# Designing a minibinder against a UspA domain protein

The target is a UspA domain protein from Dethiobacter alkaliphilus.

Target sequence: MKILVCVDGSEQSKRALEETVYIAGGYNVEEVSVIHVLNYRPESHGEVAFPANEHLEYYNQLKHKAKSDSQHILSEAVELLESKKLKVTPIFEEGHPATIINKLAEAEGYDIIILGSKGLSGLKKVLFGSVSNAVLQGAQCNVYIVK

Starting binder sequence: GPSVSFNIGGAEITVDDDDLDELVEIDVRGYRLEATPSEDGRSVDIRIIREDEVSILKHPFDDPNFDLSRFLDPILR

All structures and binding effects described here are computed predictions, not laboratory measurements.

## Trial 1

Q: What happens when the binder changes from I to V at position 75?

A: The substitution is predicted to be harmless but no improvement. Neither side chain at this helix position keeps in touch with the target, so removing a methyl group probably matters little. The starting design remains the current lead.

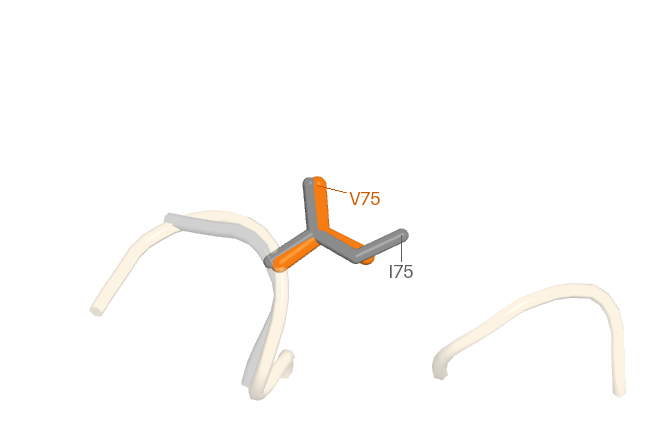
I to V at position 75, with no target residue near enough to draw; close-ups show old side chains in gray, new ones in orange and target residues in blue. Only one of the repeated predictions is pictured each time, with dashes for its possible hydrogen bonds; some don't hold up in repeat predictions, and the text doesn't count them.

## Trial 2

Q: How does R to Y at binder position 47 fare?

A: It is expected to help, and this variant becomes the current lead. R47, on strand 5, has no lasting target contact, whereas Y47 rests against the target's V126. An aromatic ring suits that nonpolar side chain, though the gain may be partly indirect: binder V54 also reaches target S121, and binder I56 settles against target I145.

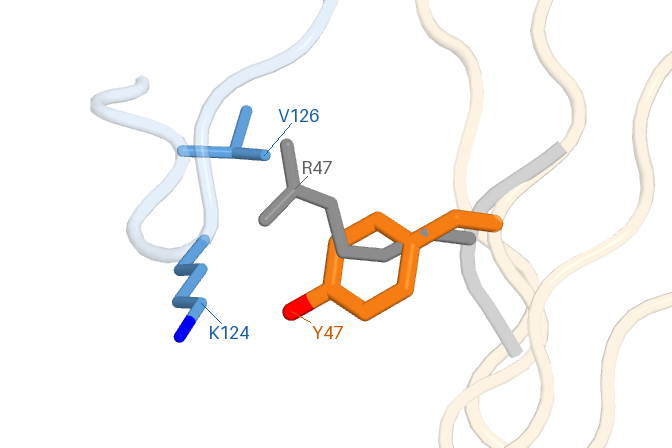
R to Y at position 47, with target K124 and V126.

## Trial 3

Q: What about R to K at position 70, in the binder's helix?

A: The variant scores level with the current lead and is set aside. R70 lies against target G26 and Y27 and hydrogen bonds to their backbone, while K70 only leans on Y27. Those hydrogen bonds apparently add little.

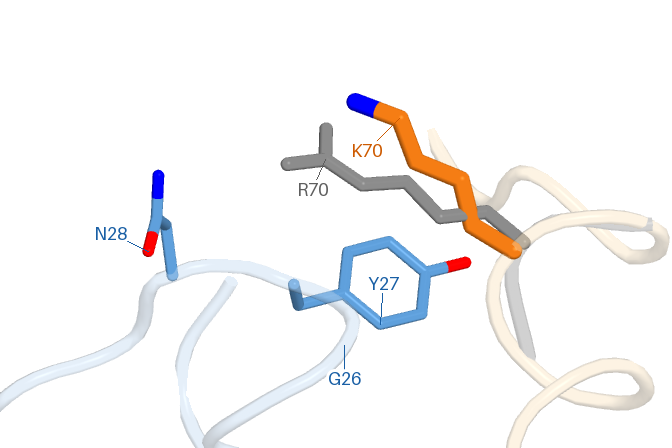
R to K at position 70, with target G26, Y27 and N28.

## Trial 4

Q: What follows from combining R to H at position 42, L to P at position 57 and R to L at position 70?

A: The combination is predicted to be very harmful and is dropped. In the current lead, R42 grazes target Q140, L57 sits against target Y144, and R70 engages target G26 and Y27. The variant cannot be placed reliably on the target. Proline is a plausible culprit, since it distorts strands and position 57 lies in strand 6, which pairs with the target's backbone, but its effect is not isolated.

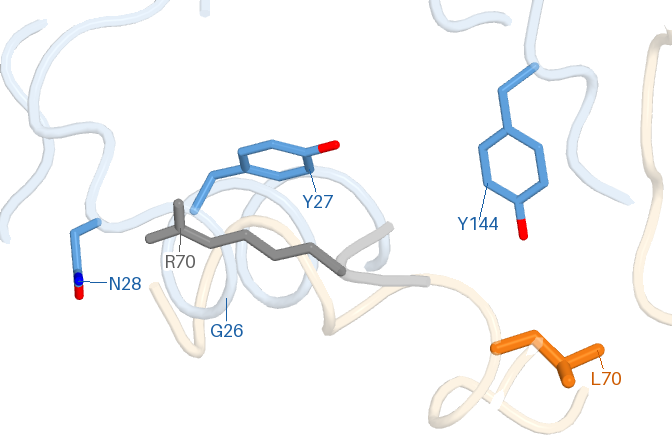
R to L at position 70, overlaid on the earlier design's pose, with target G26, Y27, N28 and Y144.

## Trial 5

Q: What does I to T at position 56 do?

A: It is expected to hurt badly, so the current lead stands. I56, in strand 6, nestles against target F128 and I145 and shares a backbone hydrogen bond with I145. With T56, no dependable binding arrangement emerges. Threonine is also branched and suited to strands, so its smaller size and polar hydroxyl are the likely problems in this greasy patch.

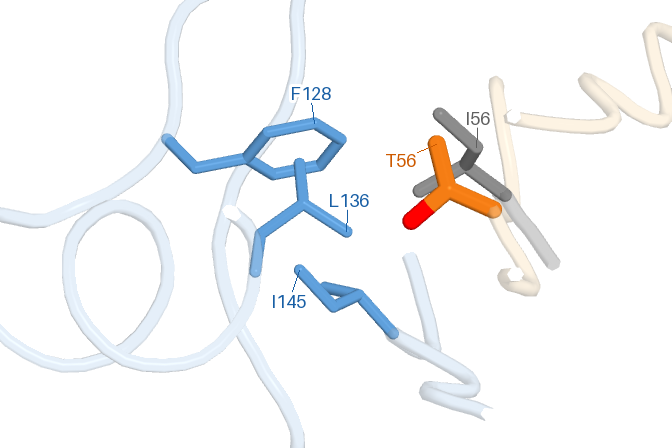
I to T at position 56, overlaid on the earlier design's pose, with target F128, L136 and I145.

## Trial 6

Q: How does the binder respond to D to G at position 52, I to L at position 56 and R to K at position 70?

A: It scores far below the current lead and is discarded. Beforehand, loop residue D52 brushes target S121, I56 meets target F128 and I145, and R70 meets target G26 and Y27. Afterward, the binder's placement is uncertain. K70 alone was tolerated, which suggests a loop loosened by glycine, a poor leucine fit, or a combined effect.

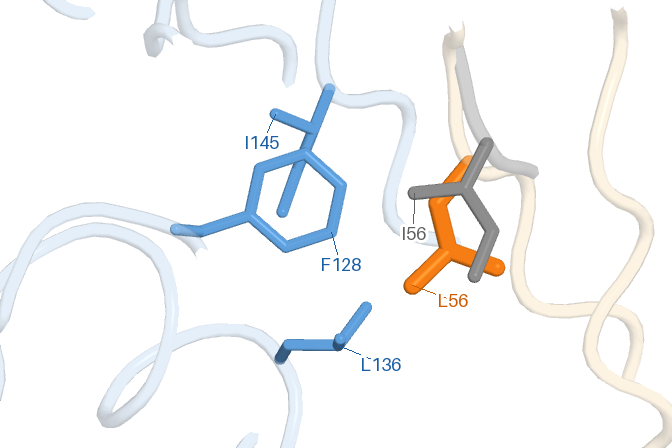
I to L at position 56, overlaid on the earlier design's pose, with target F128, L136 and I145.

## Trial 7

Q: What comes of V to E at position 54?

A: This variant is superior by the score and takes over as the current lead. V54, in strand 6, touches target S121 and V126. E54 instead lies along target K147, forming a salt bridge and a backbone hydrogen bond with it. The acid complements the lysine's charge, and the extended strand pairing probably helps too. Next door, binder S55 trades its hydrogen bond to the target's K147 backbone for one to Y144.

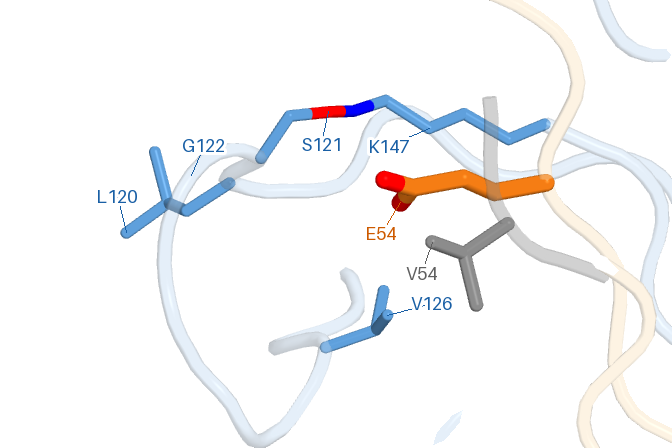
V to E at position 54, with target L120, S121, V126 and K147.

## Trial 8

Q: What is the effect of E to D at position 51, R to K at position 70 and P to I at position 74?

A: Together they are predicted to be helpful, and all three pass into the current lead. Loop position 51 stays clear of the target either way. K70 keeps the contact with target Y27 but loses the hydrogen bond to G26. P74 touches target Y22 and G26, and I74 reaches Y27 as well. Isoleucine may cover these aromatic residues better and steady the binder's helix, although the credit cannot be assigned to it alone.

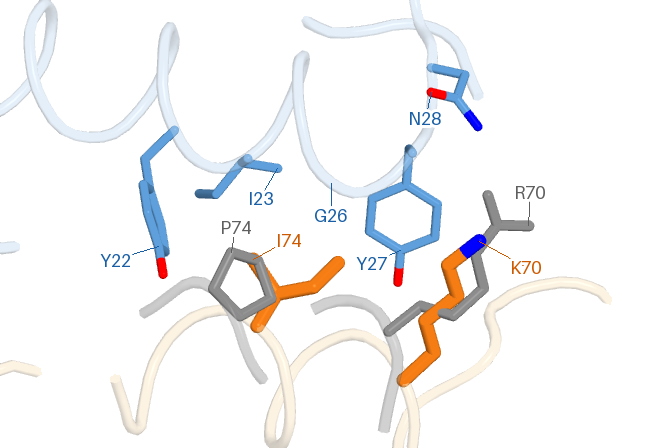
P to I at position 74 and R to K at position 70, with target Y22, I23, G26 and Y27.

## Trial 9

Q: What happens with I to F at position 75?

A: The substitution is expected to hurt and is not kept. In the current lead, I75 now sits against target I23 and Y144, but F75 retains only Y144. The ring may be too bulky for this spot. Elsewhere, binder R50 gains a salt bridge to target E19, while binder E53 comes unfavorably near that same acid.

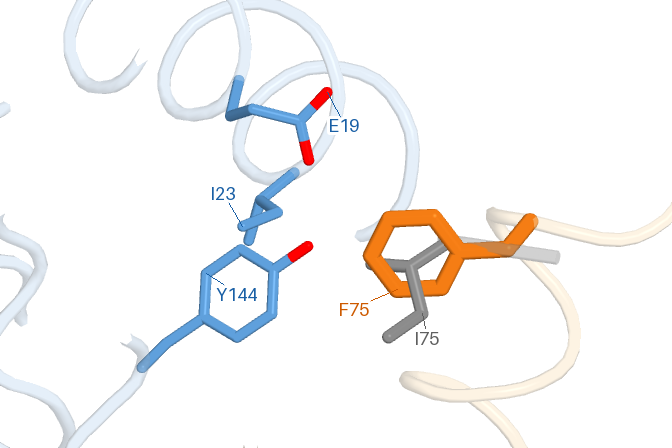
I to F at position 75, with target E19, I23 and Y144.

## Trial 10

Q: And F to Y at position 66?

A: The variant is inferior by the score, so F66 stays. This loop residue fits against target M1, I112 and N142, and Y66 loses I112. The added hydroxyl probably keeps the ring from settling onto that nonpolar side chain.

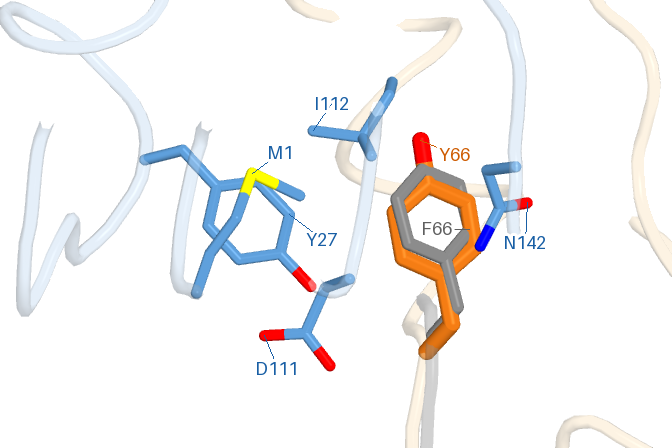
F to Y at position 66, with target M1, I112 and N142.

## Trial 11

Q: How does S to R at position 55 compare?

A: No clear change is predicted, and the current lead holds. Both residues, in strand 6, hydrogen bond to target Y144 and touch Y144 and V146. R55 adds a salt bridge to target E19, whose benefit may be offset by the cost of ordering and desolvating a long charged side chain.

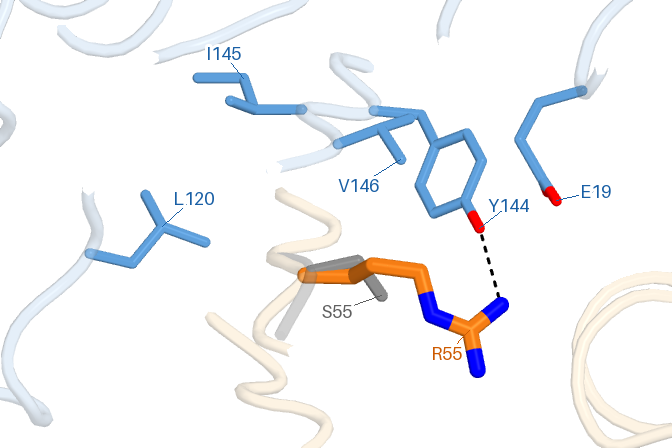
S to R at position 55, with target E19, Y144 and V146.

## Trial 12

Q: What does I to V at position 75 do in the current lead?

A: It is again predicted to be harmless, and is not adopted. V75 preserves the contacts of I75 with target I23 and Y144. Given the phenylalanine result, a compact branched side chain seems to suit this site.

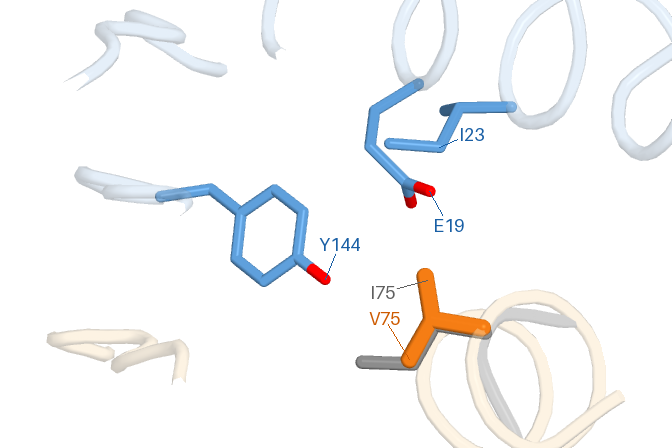
I to V at position 75, with target E19, I23 and Y144.

## Trial 13

Q: What follows from T to K at position 36?

A: The variant scores about even with the current lead, which is retained. Neither residue, on the binder's strand 4, engages the target, so the new charge presumably has little to act on.

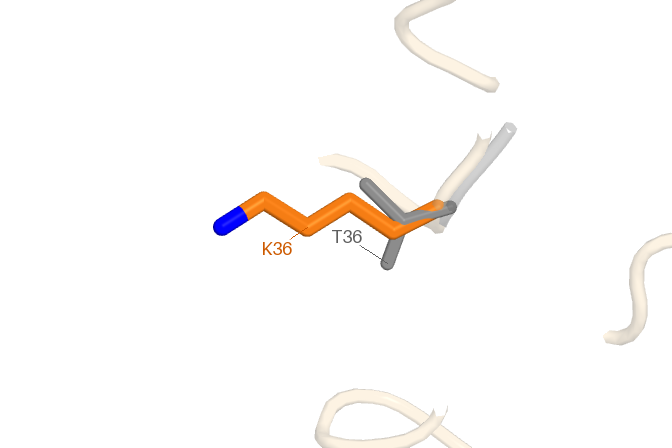
T to K at position 36, with no target residue near enough to draw.

## Trial 14

Q: What about Y to R at position 47?

A: This reversal is expected neither to help nor to hurt, and Y47 stays. The tyrosine now rests on target K125, a contact arginine does not make. Binder E54 also loses its hold on target K147, but binder E53 and S55 pick up that residue and may compensate. The earlier advantage of tyrosine seems to depend on the surrounding sequence.

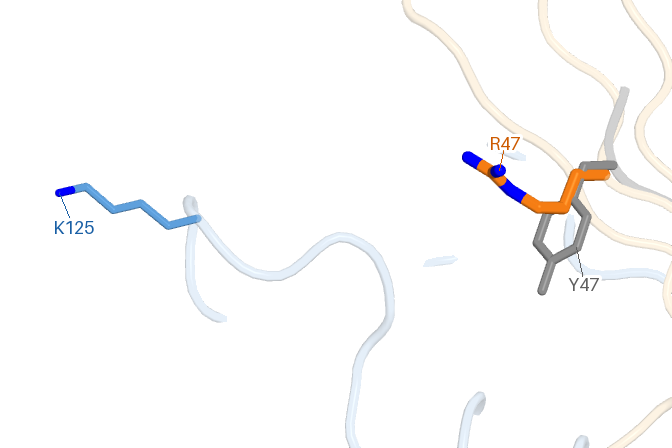
Y to R at position 47, with target K125.

## Trial 15

Q: How do S to R at position 55, I to L at position 56 and I to V at position 75 fare together?

A: They are predicted to be harmless, without displacing the current lead. R55 again adds the salt bridge to target E19, and V75 keeps target I23 and Y144. L56 preserves the backbone bond to target I145, while its side chain shifts from I145 to L136. Leucine is therefore acceptable here, which casts suspicion on G52 in trial 6, although the surrounding sequence differs.

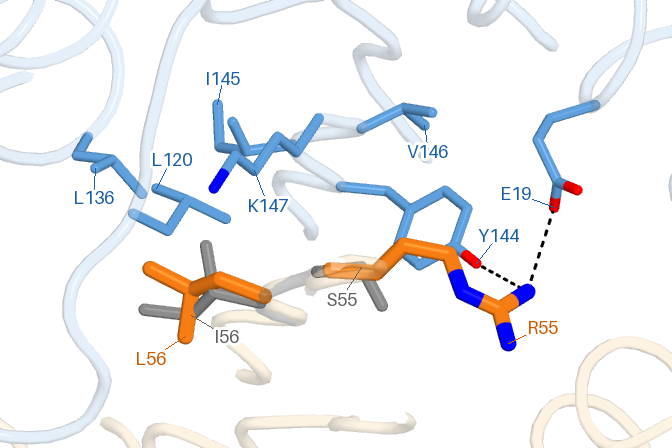
I to L at position 56 and S to R at position 55, with target E19, L136, Y144 and I145.

## Trial 16

Q: What results from E to S at position 54, S to N at position 55 and L to K at position 57?

A: The variant scores far below the current lead and is rejected. E54 lies against target L120 and K147 and pairs with the K147 backbone, whereas S54 only skims K147. N55 keeps target Y144 and bonds to the K147 backbone but loses V146. K57 gives up the leucine's contact with target Y144 for a hydrogen bond to N142. Lost packing along strand 6 is a likely cause, with no single substitution isolated.

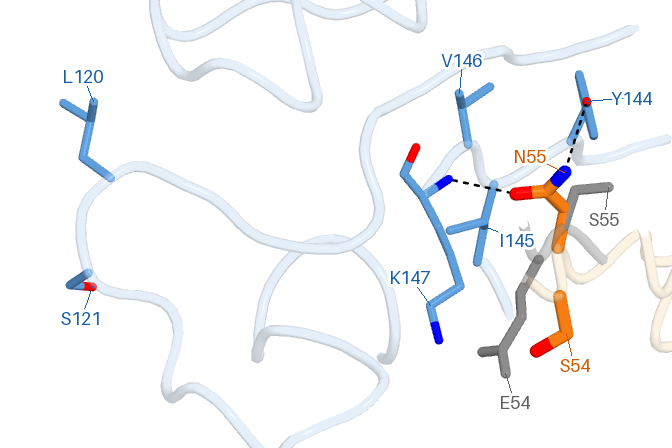
S to N at position 55 and E to S at position 54, with target L120, Y144, V146 and K147.

## Trial 17

Q: What does I to Y at position 49 do?

A: The score shows no clear difference, so I49 remains. The isoleucine, on strand 5, stays off the target, while Y49 hydrogen bonds to the backbone of target G122. A bond to this loop may gain little over bonding with water.

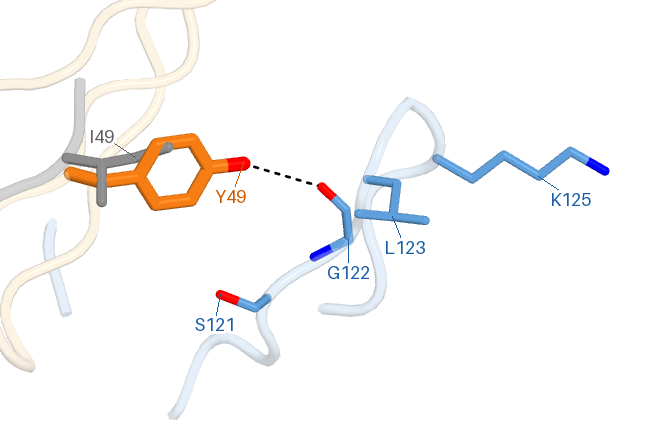
I to Y at position 49, with target S121, G122, L123 and K125.

## The resulting design

The best design comes from trial 8 and carries Y47, D51, E54, K70 and I74. It scores far above the start, and its interface is predicted with confidence.

Final binder sequence: GPSVSFNIGGAEITVDDDDLDELVEIDVRGYRLEATPSEDGRSVDIYIIRDDEESILKHPFDDPNFDLSKFLDIILR

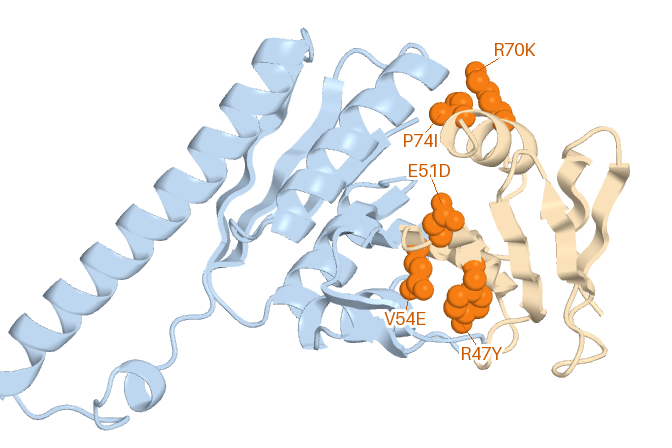
The whole final complex, with the target in pale blue, the binder in pale orange and side chains that differ from the start as orange spheres.

## What this target wants from a binder

The predictions favor a binder strand whose positions 54, 56 and 58 pair with the backbone of target K147, I145 and V143. Position 56 needs a sizable aliphatic side chain: isoleucine, or in some settings leucine. Glutamate is preferred to valine at 54, although its salt bridge is absent from the final model. Position 55 accepts serine or arginine, and L57 covers target Y144.

They also favor nonpolar cover beside that strand: binder F66 and F71 at target I112, I74 at target Y22 and Y27, and isoleucine or valine at 75 against target I23 and Y144. Position 70 accepts lysine or arginine, and tyrosine at 47 helps only in some contexts.

The substitutions to avoid are threonine at 56, tyrosine at 66 and phenylalanine at 75. Glycine at 52 and proline or lysine at 57 are suspect, though they appear only in combinations. Extra polar contacts from binder 49 or 55 bring no predicted gain.